Scientist: Which surface of the target, a DUF2795 domain-containing protein from Halosimplex, does this 93-residue minibinder cover?

The target is MELELAELGEYLEQFDYPTERDELAAACGGVELRLAEGERNLGDLLAGAHTDRFDSADDAYTAVQNDLPREAVGEPYQSEGEGD

The starting binder is HINFGKFAYRKLQENPDEEIQEELVEEIFEVMEEEVPEMDLEYVYDQVLEMNQRIEEMKANGADPAQVKRMHRVKRELFEFYQEELARRRRQQ

The predicted pose of the binder on its target:
Amino acid sequence: MELELAELGEYLEQFDYPTERDELAAACGGVELRLAEGERNLGDLLAGAHTDRFDSADDAYTAVQNDLPREAVGEPYQSEGEGD
Amino acid sequence: HINFGKFAYRKLQENPDEEIQEELVEEIFEVMEEEVPEMDLEYVYDQVLEMNQRIEEMKANGADPAQVKRMHRVKRELFEFYQEELARRRRQQ
């Protein structure tokens, strides 16, 4: 199952909260989140959270967001301050 | 450099009326839609992370749960604009 980022928030609302991190991660193991840099497994992103439970869909969304790689944009690996 | 978290927070403090709050959220989204394509996307992503911290501060200070939820909506929208613009720039490279 593939999920657009714009759909993620509503998708996470369908679960019952509070929930254990690992339970939600397992429930989402078949979901691929489509991003600009490619697809990421939603279950893996949730499993990477720093907390062991989510109290709301908002908390789960934030955990996914925090686990996404920030590289991407305008990141041609170039140092802007290379000359100092 | 617009600070989206600060901008959104101040905007949502202007009027507590729930119907006005929805209008304020839409105004914030319009600003984001105009500004993100013109910005360094590293800055935009940093603003998303800063908003996460701002939301936690709001919760710790006892902010109205409805306001906390509105800030979550604003943060999500900013992240979506970020991803859309990232995808657009990658297609044009």

Colleague: It covers the target helix carrying D58, Y61, T62 and Q65, the helical residues L5 and A6, and loops around A36 and R70. The binder meets this surface with its helices 3 and 4. All structures and binding effects here are computed, and none is measured. Each mutant is compared with the parent, meaning the best design so far.

Scientist: Do K69R, Q83I and R90K together leave binding intact?

Colleague: No, they are predicted to impair it. All lie in binder helix 4. R69 keeps the salt bridge to target E13 but loses the one to D58. I83 still touches target L5 and reaches V73, but gives up glutamine's hydrogen bond to the A36 backbone. K90 gains a salt bridge with target E37. The lost polar contacts may outweigh that gain, though no single replacement can be blamed.

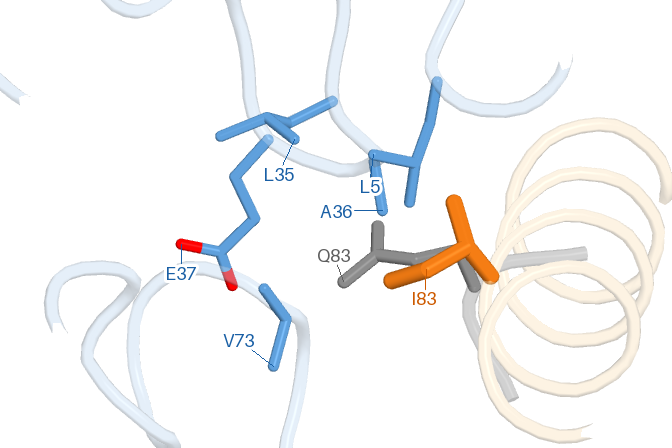
Binder replacement Q83I near target L5, L35, A36, E37 and V73, with the old side chain gray, the new one orange and target residues blue. In every panel, a dashed line is a polar contact in that particular model; the text follows the consensus of the predictions, so the two can differ.

Scientist: If Q83D alone were made, would you call the result a stronger or weaker binder?

Colleague: Stronger, by prediction. Aspartate keeps the contact with target L5 and the hydrogen bond to the A36 backbone, and now also rests against L35 and A36. A shorter side chain that still accepts a hydrogen bond probably lets the helix sit more snugly against this loop. This mutant becomes the parent.

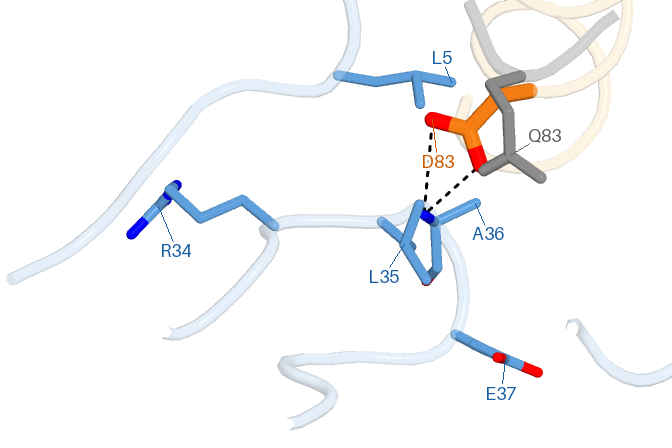
Q83D with target L5, R34, L35, A36 and E37.

Scientist: Is the Y82R version a better binder than the parent?

Colleague: No, the predictions put them on par. In this parent, Y82 of helix 4 has no lasting contact with the target. Arginine reaches the backbone of target V73 with a hydrogen bond, but the cost of ordering a long, flexible side chain may cancel the benefit. Tyrosine stays.

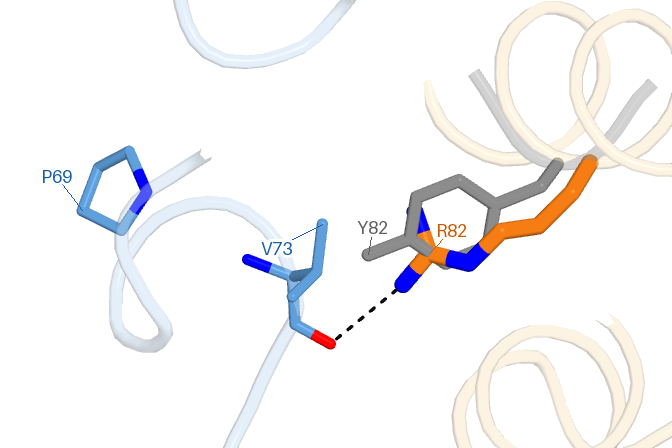
Y82R with target P69 and V73.

Scientist: Is the mutant with H72R, L86K and A87E worse at binding than the parent?

Colleague: Yes, it is predicted to be far worse. In the parent, H72 lies against target D58, while L86 and A87 cover target A36. The mutant cannot be placed reliably, so its contacts are unknown. Putting charges where nonpolar side chains meet an alanine is a plausible cause, but these replacements cannot be separated here.

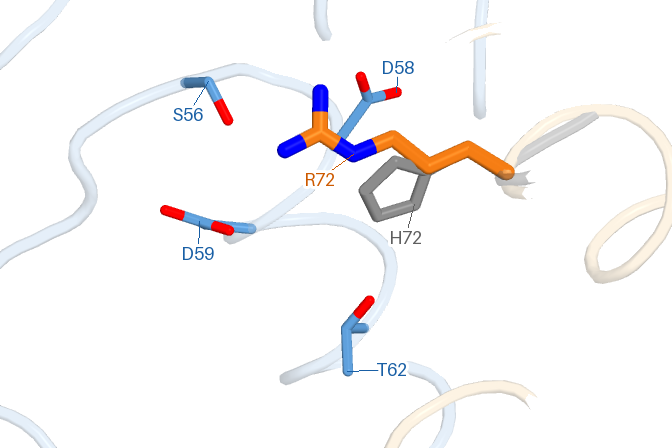
H72R, with the mutant laid onto the parent's pose, beside target S56, D58, D59 and T62.

Scientist: Tell me whether E77H leaves binding better or worse than in the parent.

Colleague: Neither; predicted binding looks about equal. Although position 77 is in binder helix 4, neither glutamate nor histidine engages the target steadily, which probably explains why removing the charge matters so little. The parent is kept.

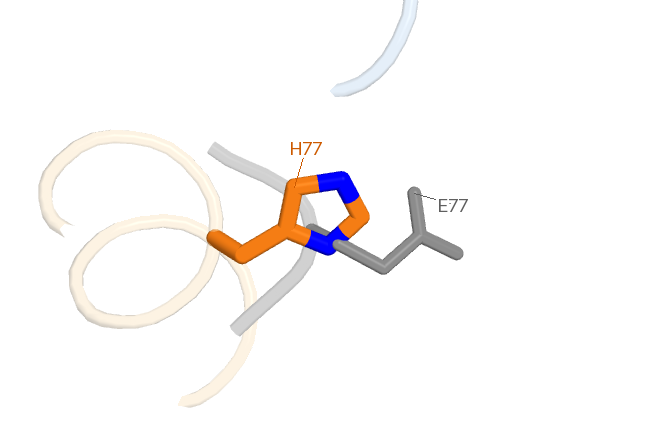
E77H, with no target residue close enough to be drawn.

Scientist: Does D83L leave binding intact?

Colleague: No, it causes a large predicted loss. Leucine is similar to aspartate in shape, but its side chain cannot hydrogen bond to the backbone of target A36. It only grazes L5, L35, A36 and L68, and binder L86 loses its contact with A36 too. The polar link seems to hold this part of the helix against the loop.

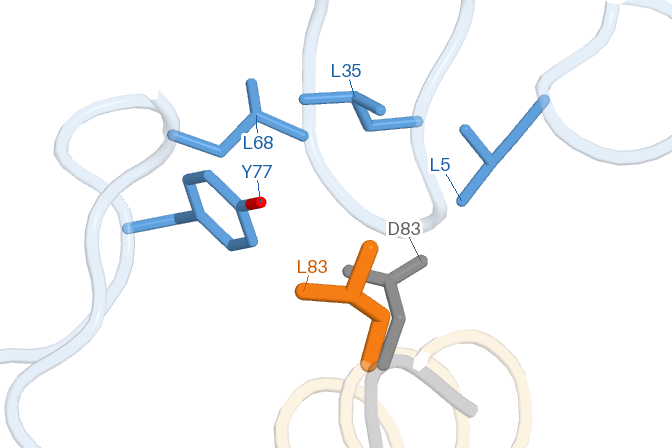
D83L, with the old binder laid onto the new pose, beside target L5, L35, L68 and Y77.

Scientist: With D83I, would you call the result stronger or weaker?

Colleague: Much weaker, as modelled. Isoleucine keeps only the contact with target L5, and the binder shifts. Binder F79 gains target P69 and binder R90 pairs with target E37, but L86 again leaves A36. Both nonpolar replacements lose the backbone hydrogen bond, suggesting that it matters more than the site's greasy surroundings would imply. Aspartate stays.

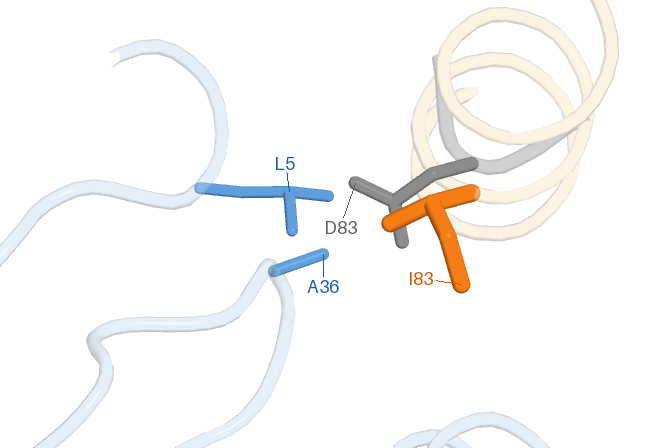
D83I, with the old binder laid onto the new pose, beside target L5 and A36.

Scientist: Is the version with K75E, E80D and L86P a better binder than the parent?

Colleague: No, it is predicted to be far poorer, and no trustworthy arrangement of the complex emerges. In the parent, K75 hydrogen bonds to target T62, E80 lies on L5 and A6, and L86 covers A36. Proline could disrupt helix 4, and E75 brings negative charge toward an acidic surface, but the share of each replacement is unknown.

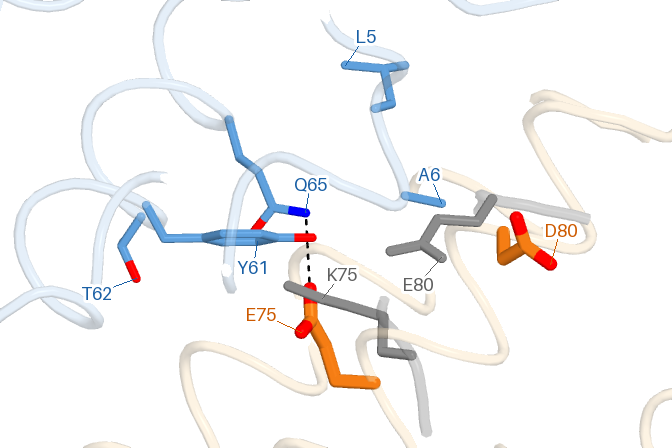
E80D and K75E with target L5, A6, Y61, T62 and Q65.

Scientist: Is H72R on its own worse at binding than the parent?

Colleague: Yes, the prediction is worse. Arginine keeps histidine's contact with target D58 and adds a salt bridge to it, as does binder K75. Meanwhile binder K69 loses its salt bridges to target E13 and D58. Crowding positive charges around one aspartate may simply displace a good partner. The loss is smaller than when L86K and A87E are included, so that pair probably adds harm of its own.

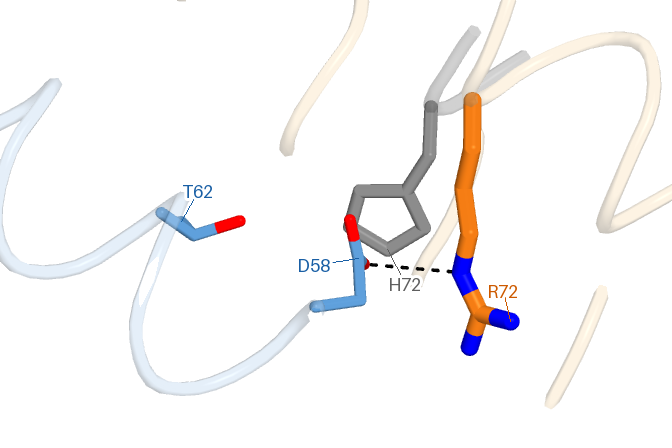
H72R with target D58 and T62.

Scientist: Tell me whether E56N leaves binding better or worse.

Colleague: Worse, in the prediction. E56, in binder helix 3, sits near the like charge of target D59, and asparagine makes no stable target contact. Removing a repulsion would ordinarily help, so the contacts do not explain this result. Glutamate stays.

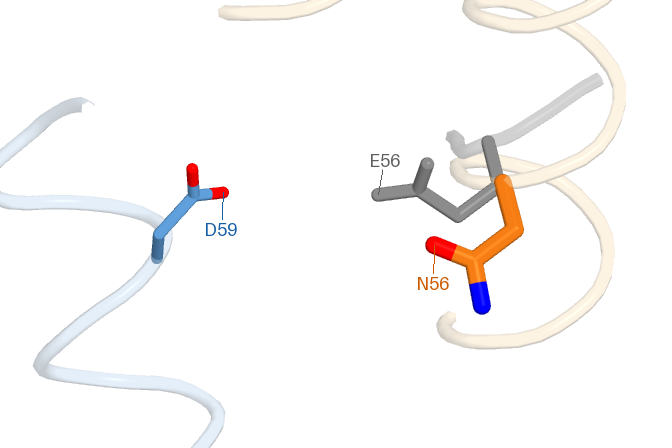
E56N with target D59.

Scientist: Do E80L, D83L and R90A together leave binding intact?

Colleague: No, predicted binding falls sharply. L80 and L83 touch only target L5. The hydrogen bonds from binder positions 83 and 90 to the A36 backbone disappear, as does R90's contact with target E37. The binder shifts, with L86 moving to target V73 and A87 also leaving A36. D83L alone produces a large loss, so it may account for much of this one.

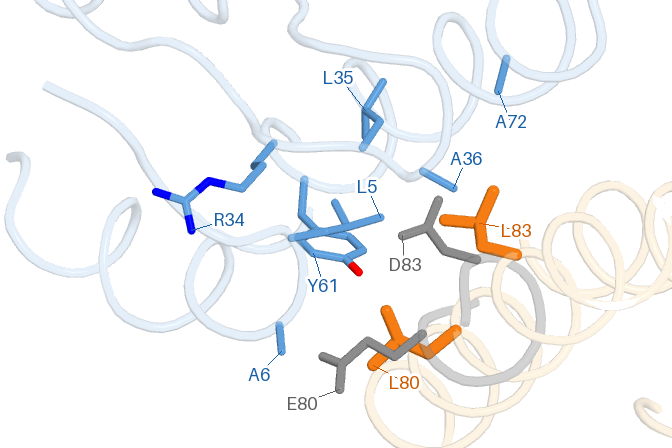
D83L and E80L with target L5, A6, R34, L35, A36, Y61 and A72.

Scientist: If only E80L were made, would the binder be stronger or weaker?

Colleague: Neither; it is computed to be comparable to the parent, which is kept. Leucine lies on target L5 and A6 just as glutamate does. The contact probably uses the hydrocarbon part of the side chain, with little need for the charge.

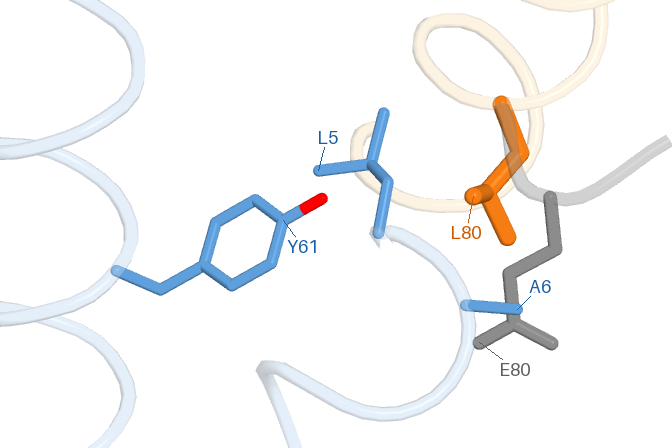
E80L with target L5, A6 and Y61.

Scientist: Is the version with R10E, F81L and R90K a better binder than the parent?

Colleague: Yes, it is the better binder by prediction, and it becomes the parent. Position 10 in helix 1 and position 81 in helix 4 have no persistent target contact before or after. R90 hydrogen bonds to the backbone of target A36 and touches E37, whereas K90 only brushes them. The contacts do not explain the gain. An effect on the binder's own fold is possible, but no replacement can be credited individually.

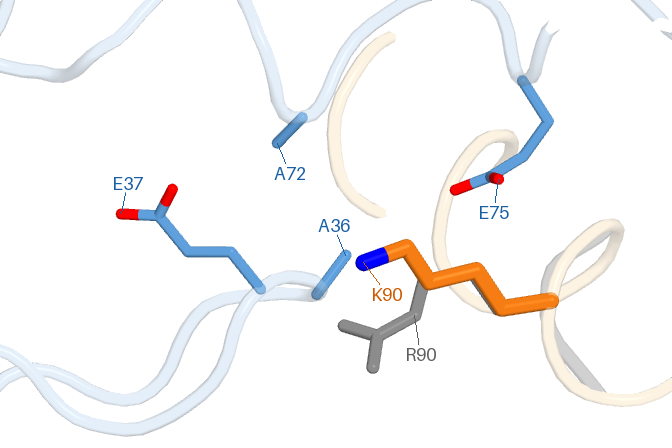
R90K, with the old binder laid onto the new pose, beside target A36, E37, A72 and E75.

Scientist: Is the H72Q mutant worse at binding than this parent?

Colleague: Yes, it is modelled as worse. Glutamine still lies against target D58, and binder N52 gains a hydrogen bond to target Q65, so the contacts show no obvious cause. Since arginine also loses here, histidine's compact ring may fit better than a flexible chain. Histidine stays.

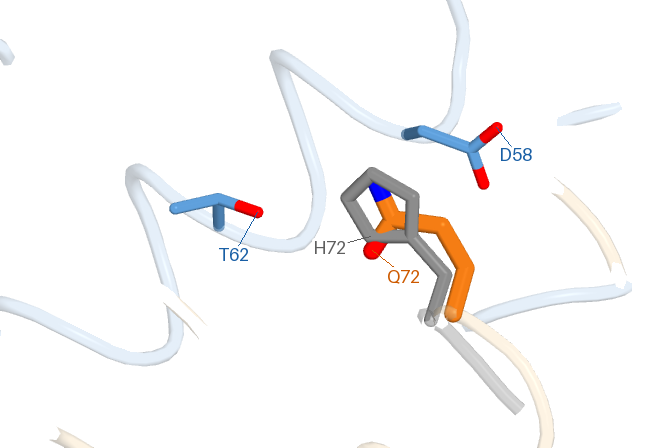
H72Q with target D58 and T62.

Scientist: Tell me whether K69E leaves binding better or worse.

Colleague: Predicted binding is worse, so lysine stays. In helix 4 it forms salt bridges with target E13 and D58. Glutamate removes them and puts a negative charge near D58, likely turning attraction into repulsion.

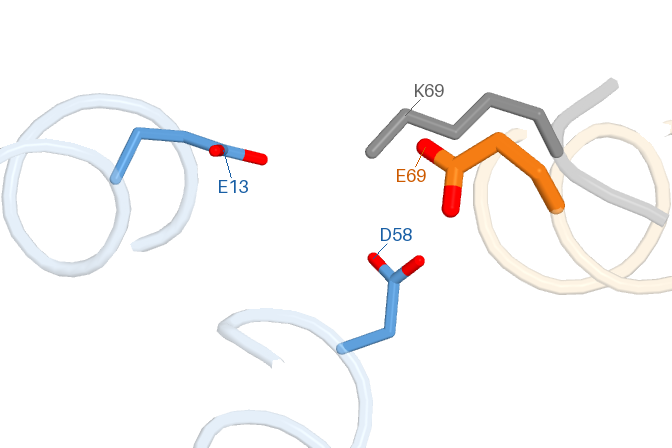
K69E with target E13 and D58.

Scientist: Does E80F leave binding intact?

Colleague: Yes, it is predicted to be essentially untouched. Phenylalanine keeps the contact with target A6 but loses L5, while binder N52 gains a hydrogen bond to target Q65. Together with the leucine result, this suggests a tolerant position that offers no reward for extra hydrophobic bulk. The parent is kept.

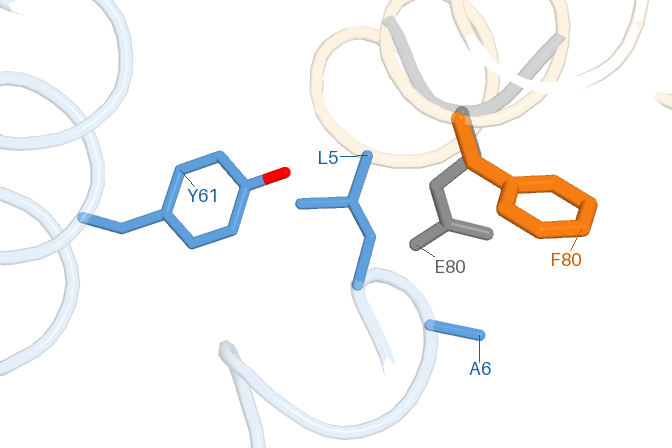
E80F with target L5, A6 and Y61.

Scientist: If K75A were made, would you call the result stronger or weaker?

Colleague: Stronger, according to the prediction, and it is carried forward. Lysine hydrogen bonds to target T62 and lies against Q65. Alanine gives up those side-chain contacts, but its backbone hydrogen bonds to Q65. The binder shifts: in helix 3, L49 meets target N66, and N52 meets T62 and hydrogen bonds to Q65. Binder K69 loses its salt bridge to target E13. Removing the long side chain probably lets helix 3 settle closer.

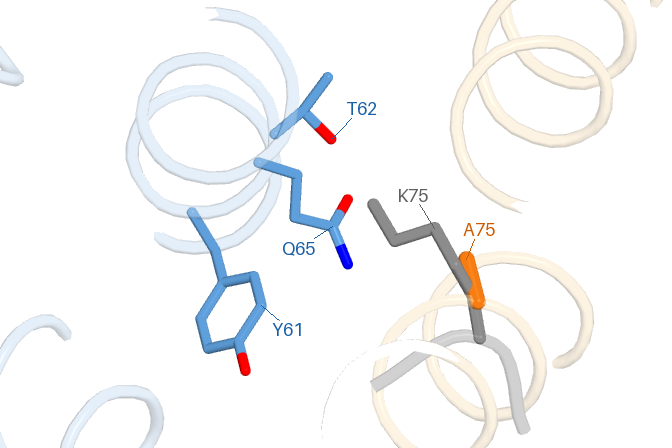
K75A with target Y61, T62 and Q65.

Scientist: Which design comes out best overall?

Colleague: That K75A mutant, which also carries R10E, F81L, Q83D and R90K. It is predicted to bind far better than the starting design, with a confidently modelled interface.

Its sequence is HINFGKFAYEKLQENPDEEIQEELVEEIFEVMEEEVPEMDLEYVYDQVLEMNQRIEEMKANGADPAQVKRMHRVARELFELYDEELARRKRQQ

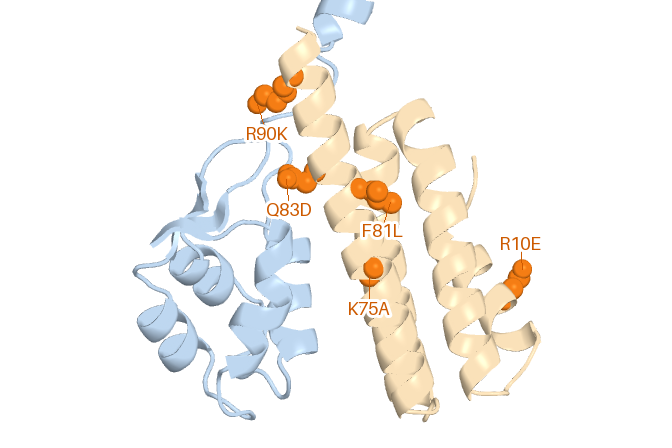
The whole final complex, with the target pale blue, the binder pale orange and side chains that differ from the start as orange spheres.

Scientist: What does this target want from a binder?

Colleague: The predictions favor a short hydrogen bond acceptor, aspartate, at binder position 83 against the target's A36 loop, with nonpolar L86 and A87 alongside. Near target D58 they favor a positive charge at 69 and histidine at 72, and facing Q65 a small alanine at 75.

Other binder residues support the modelled interface but are not varied here. F79 lies on target L5, Y61, Q65 and L68, while Y45, V48, L49 and N52 cover the region around Q65. D46, K59, R76 and R89 form salt bridges with target R70, D59, D58 and E75, respectively. Binder positions 77, 80 and 82 tolerate the replacements tried.

The predictions disfavor leucine or isoleucine at 83, glutamate at 69, arginine or glutamine at 72, and asparagine at 56. Charges at 86 and 87 and proline at 86 also look risky, although that evidence comes only from combined replacements.